Side-chain changes in a nanobody against a bacterial plasmid stabilization protein

A tryptophan on a strand marked one side of the binding site on the target, a bacterial plasmid stabilization system protein. Beside it lay helices that mixed nonpolar side chains with acidic ones. All structures and outcomes described here came from computation, and none was measured in an experiment.

Target sequence: MRIIWSPLAVESVTEIAEYISQDKPSAAEKWVDTIFSKVEQLKSSPALGRIVPEISNDKFRELIYGNYRVIYRIEQSQISILTIRHGKQILPVEEIME

Starting nanobody sequence: QLQLVESGGGLVQPGGSLRLSCEASGFTVSTTGTGWYRQAPGKQRELVAFILLKSHILYADSVKGRFTISRDNAKNTVYLQMNSLRPEDTAIYYCAANMLRRGILNTYWGKGTPVTVSS

Co-folded model of the target and the binder:
Amino acid sequence: MRIIWSPLAVESVTEIAEYISQDKPSAAEKWVDTIFSKVEQLKSSPALGRIVPEISNDKFRELIYGNYRVIYRIEQSQISILTIRHGKQILPVEEIME
Amino acid sequence: QLQLVESGGGLVQPGGSLRLSCEASGFTVSTTGTGWYRQAPGKQRELVAFILLKSHILYADSVKGRFTISRDNAKNTVYLQMNSLRPEDTAIYYCAANMLRRGILNTYWGKGTPVTVSS
Repeated sequence: MRIIWSPLAVESVTEIAEYISQDKPSAAEKWVDTIFSKVEQLKSSPALGRIVPEISNDKFRELIYGNYRVIYRIEQSQISILTIRHGKQILPVEEIME
Repeated sequence: QLQLVESGGGLVQPGGSLRLSCEASGFTVSTTGTGWYRQAPGKQRELVAFILLKSHILYADSVKGRFTISRDNAKNTVYLQMNSLRPEDTAIYYCAANMLRRGILNTYWGKGTPVTVSS
């Protein structure tokens, strides 16, 4: 299946990577590498992530890495990476489901 | 002031090539997330290619192997080399930069450069 990155997801990766980089640039690079590697696994295993509990829809799933949640949607021929959030952030469900 | 100025768009036949340029001012491309999005009529704006941090490059699956993003730090410019162009690549191409200031991420957009791929 094809991976589609939303603009919000690209912004999220950028924001988190820059935040980590302020403390340790090498940790930011490793974090980005790990996020991309985990997202790549979805091409062959779309249901790898758990159902997003806030949404209660089995098409909306998340990969967990440390305190970060990678929110994605399973579509017919593609997977959309919707956003990446810290686990303590409120998930903006209405914006995600648009 | 932050500015992004795109150039290099135009009309090209299928199978042809174009090179888009995005000249940045007010920030440094070598330290900023910078890349390209496109929007065809009636469709949502979609990622094409993006440079994250210093070395991580993200391509849309639809352009992998055909498009190459690069930058020239001396000219503060980001390029998109588009090869093997298809009618489906017809869109307005936007340069974008993700800037983090005081903990707030802002995306700055260029005005766009139109690309038409047709027979």

Each trial was compared with the reference, the best design up to that point, which at first was the starting nanobody. A change was carried forward only if its trial ranked better.

The first trial changed asparagine 98 to arginine in the binder's CDR3 loop, and predicted affinity decreased. Asn98 had rested against target Thr14 and hydrogen-bonded to it. Arginine traded that bond for a salt bridge to target Glu11, while the binder gained some contacts elsewhere and lost others with target Pro7, Val10 and Phe36. Fitting in the long side chain may have cost more than the charge pair returned.

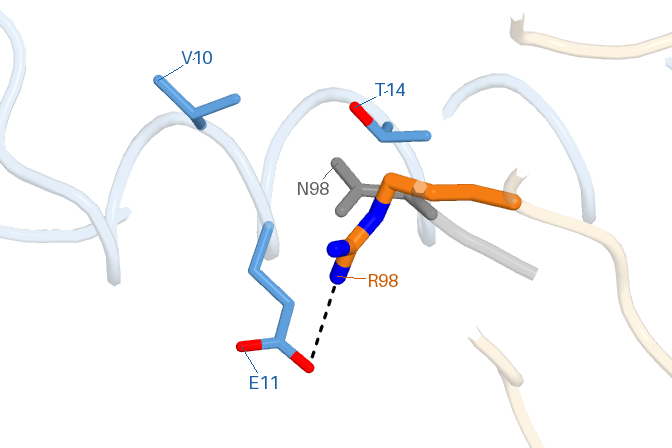
Asparagine 98 (gray) to arginine (orange), with target Val10, Glu11 and Thr14 in blue. Here and below, any dashes link polar atoms that lie close in one sampled model; the description keeps to bonds found in a majority of the models.

Changing leucine 53 to histidine in CDR2 brought a large predicted loss. Leu53 had nestled among target Ala17, Ala28, Glu29 and Val32, whereas the variant could not be placed reliably. A flat, polar ring probably suited this mostly nonpolar patch poorly.

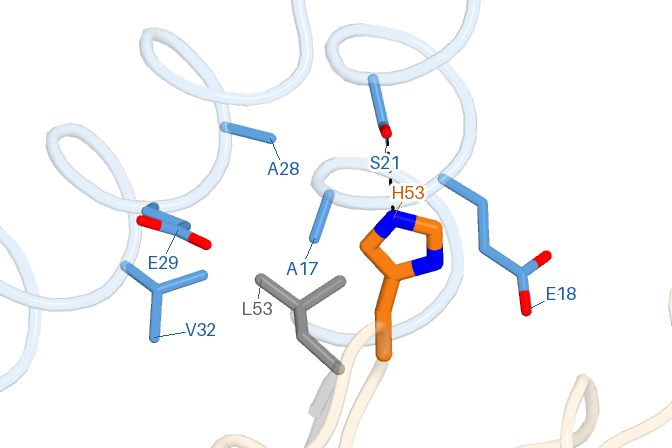
Leucine 53 to histidine, with target Ala17, Ala28, Glu29 and Val32.

Next door in CDR2, lysine 54 to arginine ranked about the same. Lysine had only grazed target Glu29, and arginine formed a salt bridge with it. However, binder His56 lost its hydrogen bond to the same glutamate, so the two effects may have cancelled.

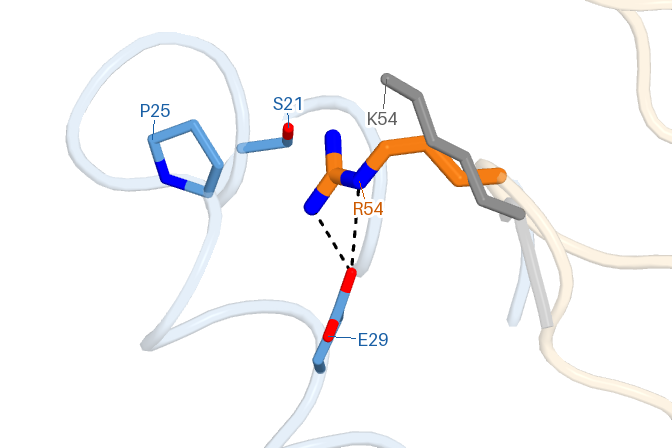
Lysine 54 to arginine, with target Ser21, Pro25 and Glu29.

With threonine 107 changed to lysine in CDR3, the nanobody was predicted to bind far more weakly. Thr107 had hydrogen-bonded to target Glu11, and no dependable arrangement emerged for the variant. Although lysine complements glutamate in charge, it probably could not reproduce the short reach of the threonine hydroxyl.

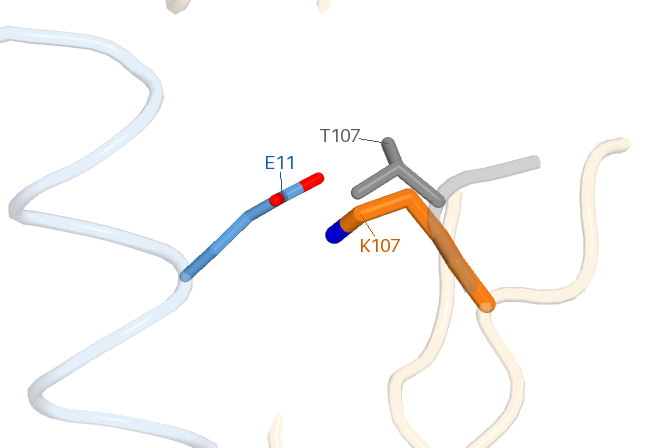
Threonine 107 to lysine, with target Glu11.

Threonine 107 to arginine ranked far worse as well, again leaving the binder's placement uncertain. Losses with both long, positive residues suggested that small size or the geometry of the bond to target Glu11 mattered more here than charge.

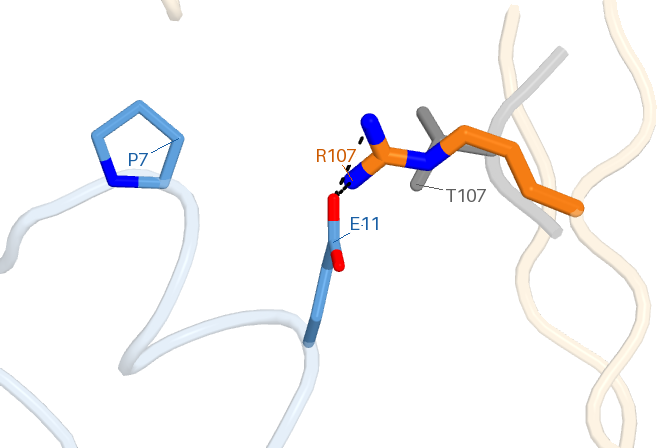
Threonine 107 to arginine, with target Pro7 and Glu11.

Asparagine 98 to aspartate was predicted to be harmless. Aspartate still touched target Thr14, but lost the hydrogen bond and brought a negative charge close to target Glu11. Its similarity to asparagine in size may explain why these drawbacks were tolerated.

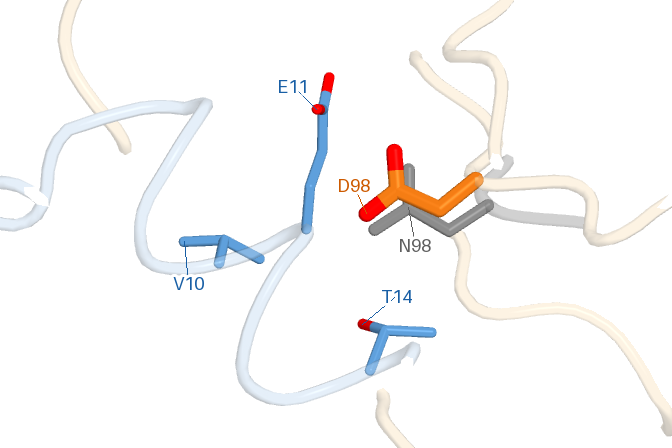
Asparagine 98 to aspartate, with target Val10, Glu11 and Thr14.

In CDR1, threonine 31 to arginine left predicted affinity about level. Threonine had merely brushed target Glu18, and arginine found no lasting partner, consistent with a position at the fringe of the interface.

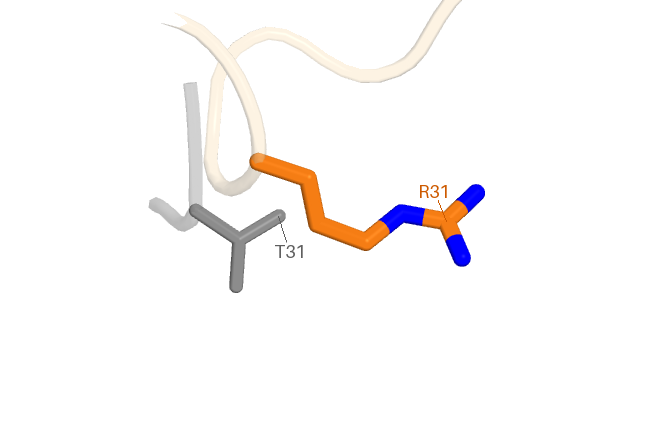
Threonine 31 to arginine, with no target residue near enough to draw.

A trial combining leucine 53 to arginine with histidine 56 to tyrosine, both in CDR2, ranked worse. Both original residues had lain against target Glu29 and Val32. In the variant the binder shifted, with Arg53 forming a salt bridge to target Glu18 and Tyr56 a hydrogen bond to target Ser21. Binder Leu52 lost contact with target Val13 and Phe36, and binder Leu58 with target Trp5. The new polar bonds apparently did not repay the lost packing, though neither change could be blamed alone.

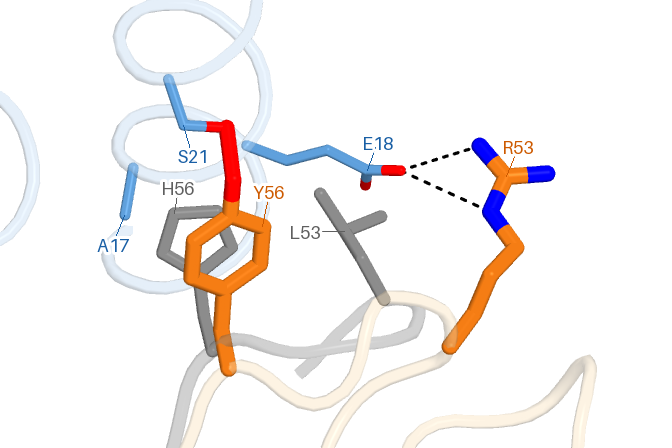
Leucine 53 to arginine and histidine 56 to tyrosine, with the old binder overlaid on the new pose beside target Ala17, Glu18 and Ser21.

Asparagine 98 to isoleucine produced neither a clear predicted gain nor a loss. Isoleucine lay against target Val10, Glu11 and Thr14 without the original hydrogen bond. That bond thus seemed dispensable, and the position appeared to accept compact side chains of quite different polarity.

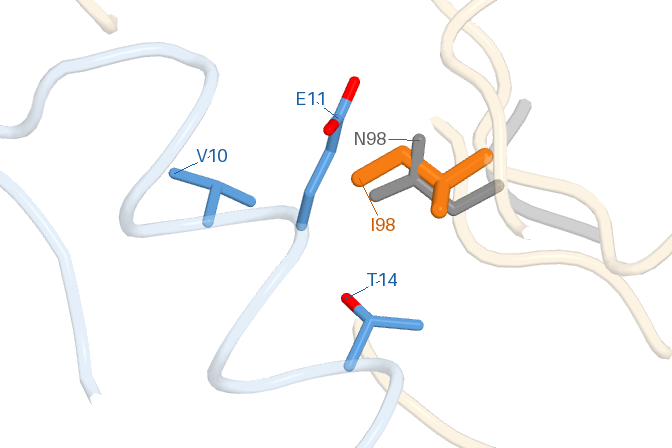
Asparagine 98 to isoleucine, with target Val10, Glu11 and Thr14.

Glycine 103 to glutamate in CDR3 was predicted to be neutral. Neither residue kept up a contact with the target. Binder His56 lost its hydrogen bond to target Glu29, at no evident cost.

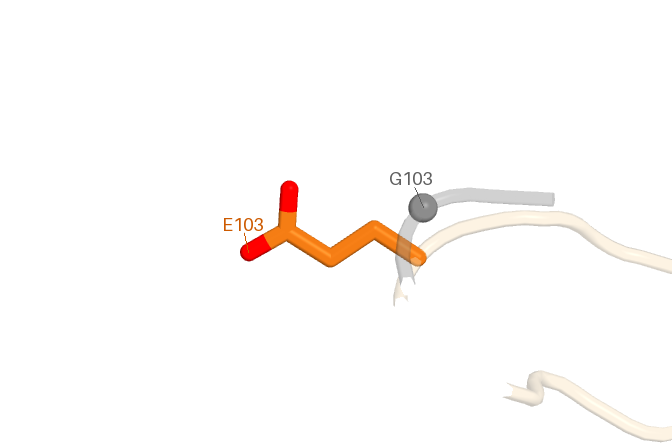
Glycine 103 to glutamate, with no target residue near enough to draw.

When histidine 56 was changed to threonine, predicted affinity decreased sharply. Histidine had hydrogen-bonded to target Glu29 and Asp33 while touching Val32 and Phe36. The variant gave no trustworthy complex, but threonine was plausibly too short to reach these partners.

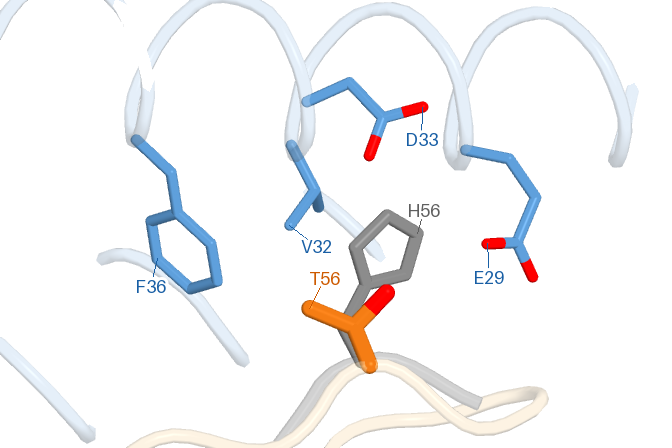
Histidine 56 to threonine, overlaid on the earlier design's pose, with target Glu29, Val32, Asp33 and Phe36.

Histidine 56 to lysine was predicted to be helpful. Salt bridges to target Glu29 and Asp33 replaced the hydrogen bonds, and contact with target Val32 remained. A long side chain with a full positive charge probably suited this acidic pair better than histidine, which is usually neutral. Elsewhere, binder Leu47 gained a backbone hydrogen bond with target Trp5, while binder Leu52 loosened from target Thr14 and Phe36. This variant became the reference.

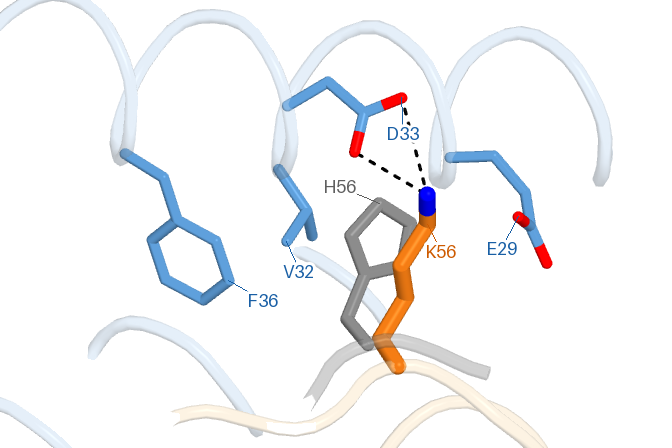
Histidine 56 to lysine, with target Glu29, Val32, Asp33 and Phe36.

On that background, glycine 103 to tyrosine ranked far worse. Glycine had made only glancing contact with target Glu15, and the variant could not be positioned with confidence, so the contacts did not explain the loss. Since glutamate had been tolerated earlier, the bulky ring was a likelier cause than a strict need for glycine.

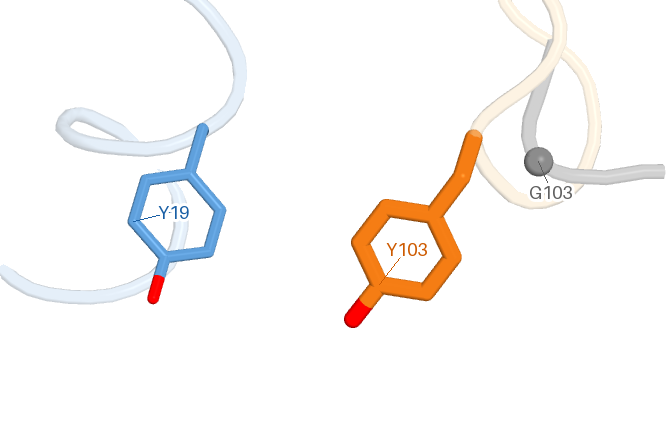
Glycine 103 to tyrosine, with target Tyr19.

Leucine 52 to isoleucine in CDR2 gave a large predicted gain. In the reference, leucine had only skimmed target Val13, Thr14 and Val32. Isoleucine settled against Thr14, and binder Glu46 in the framework gained a salt bridge to target Arg2. Branching nearer the backbone may have improved the fit against the helix, although these modest differences did not fully explain so large an effect. Ile52 joined Lys56 in the reference.

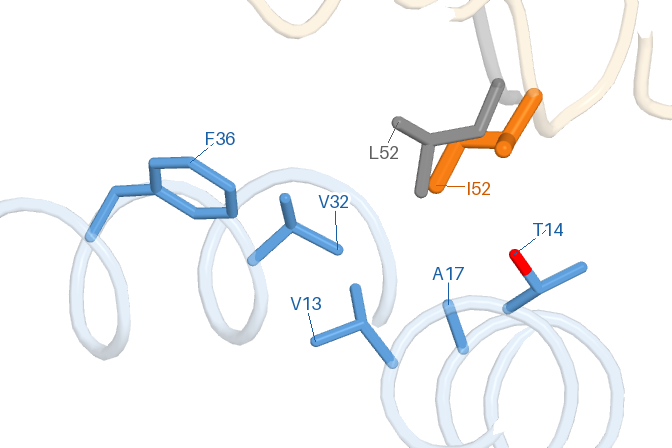
Leucine 52 to isoleucine, with target Val13, Thr14, Ala17, Val32 and Phe36.

Leucine 53 to valine was predicted to be very harmful. Leucine had spanned target Ala17, Glu18, Ala28 and Glu29 in the reference, but valine reached only Ala17. One carbon smaller, it seemed unable to fill the patch despite being nonpolar.

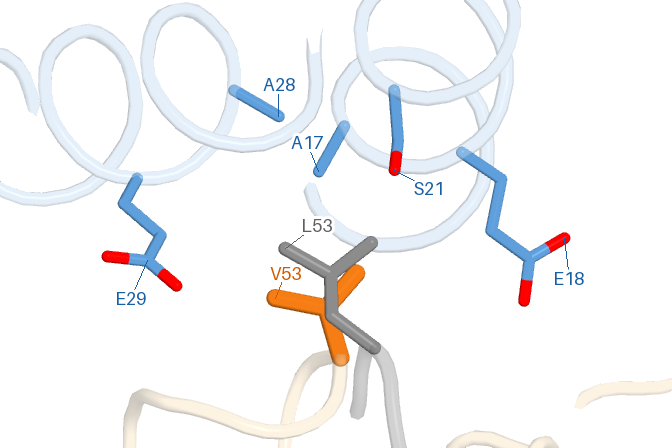
Leucine 53 to valine, with target Ala17, Glu18, Ala28 and Glu29.

With leucine 53 changed to isoleucine in CDR2 and leucine 105 to phenylalanine in CDR3, the nanobody was predicted to bind more tightly. Ile53 retained target Ala17, Ala28 and Glu29 and exchanged Glu18 for Val32. Phe105 kept leucine's contacts with target Glu11, Thr14 and Glu15, and its larger ring also reached Glu18. Binder Ile52 picked up target Val13 as well. Fuller coverage of the helices may have helped, but the trial did not separate the two changes. Both were kept.

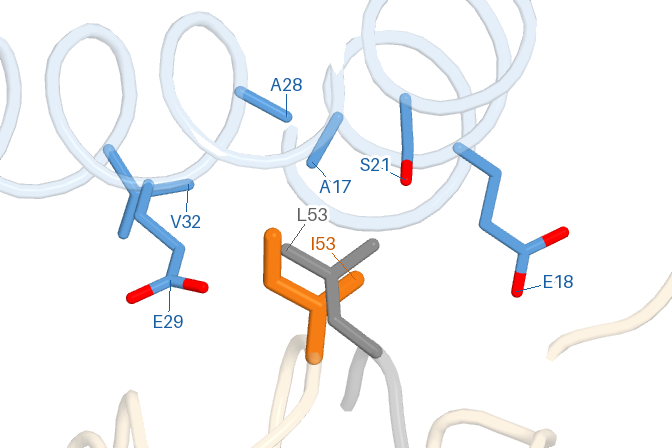
Leucine 53 to isoleucine, with target Ala17, Ala28, Glu29 and Val32.

The best design overall carried Ile52, Ile53, Lys56 and Phe105. It ranked far better than the starting nanobody, and its interface was modelled with confidence.

Final nanobody sequence: QLQLVESGGGLVQPGGSLRLSCEASGFTVSTTGTGWYRQAPGKQRELVAFIIIKSKILYADSVKGRFTISRDNAKNTVYLQMNSLRPEDTAIYYCAANMLRRGIFNTYWGKGTPVTVSS

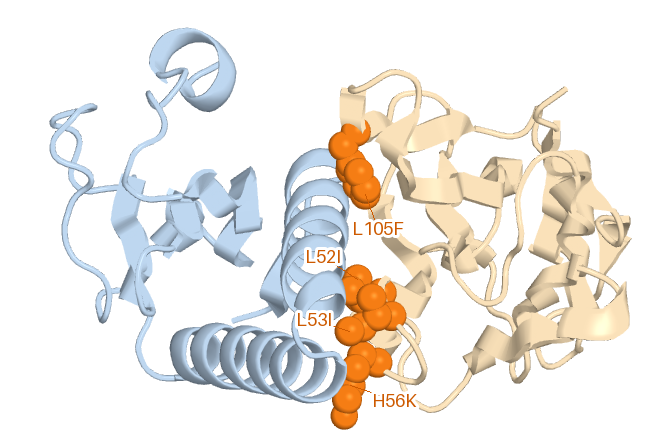
The whole final complex, with the target in pale blue, the binder in pale orange and the side chains that differ from the start as orange spheres.

Against this target, the predictions favored a closely fitted CDR2. Binder position 52 did best with isoleucine against target Val13 and Thr14. Position 53 called for a nonpolar side chain of leucine or isoleucine size, able to span target Ala17 and Ala28, and position 56 for lysine beside target Glu29 and Asp33. In CDR3, they favored threonine at 107 bonded to target Glu11 and a compact residue at 98, and accommodated phenylalanine at 105.

The framework supplied further modelled contacts that no trial tested directly. Binder Tyr37, Leu47, Phe50, Leu58 and Trp109 together covered target Trp5, Pro7, Val10 and Phe36, while binder Asp61 paired with target Lys43.

The predictions disfavored histidine or valine at binder position 53, threonine at 56, arginine at 53 paired with tyrosine at 56, tyrosine at 103, and long, positive side chains at 98 or 107. Acidic as the site was, added positive charge brought a predicted gain only at position 56, where lysine could reach the partners that histidine had already engaged.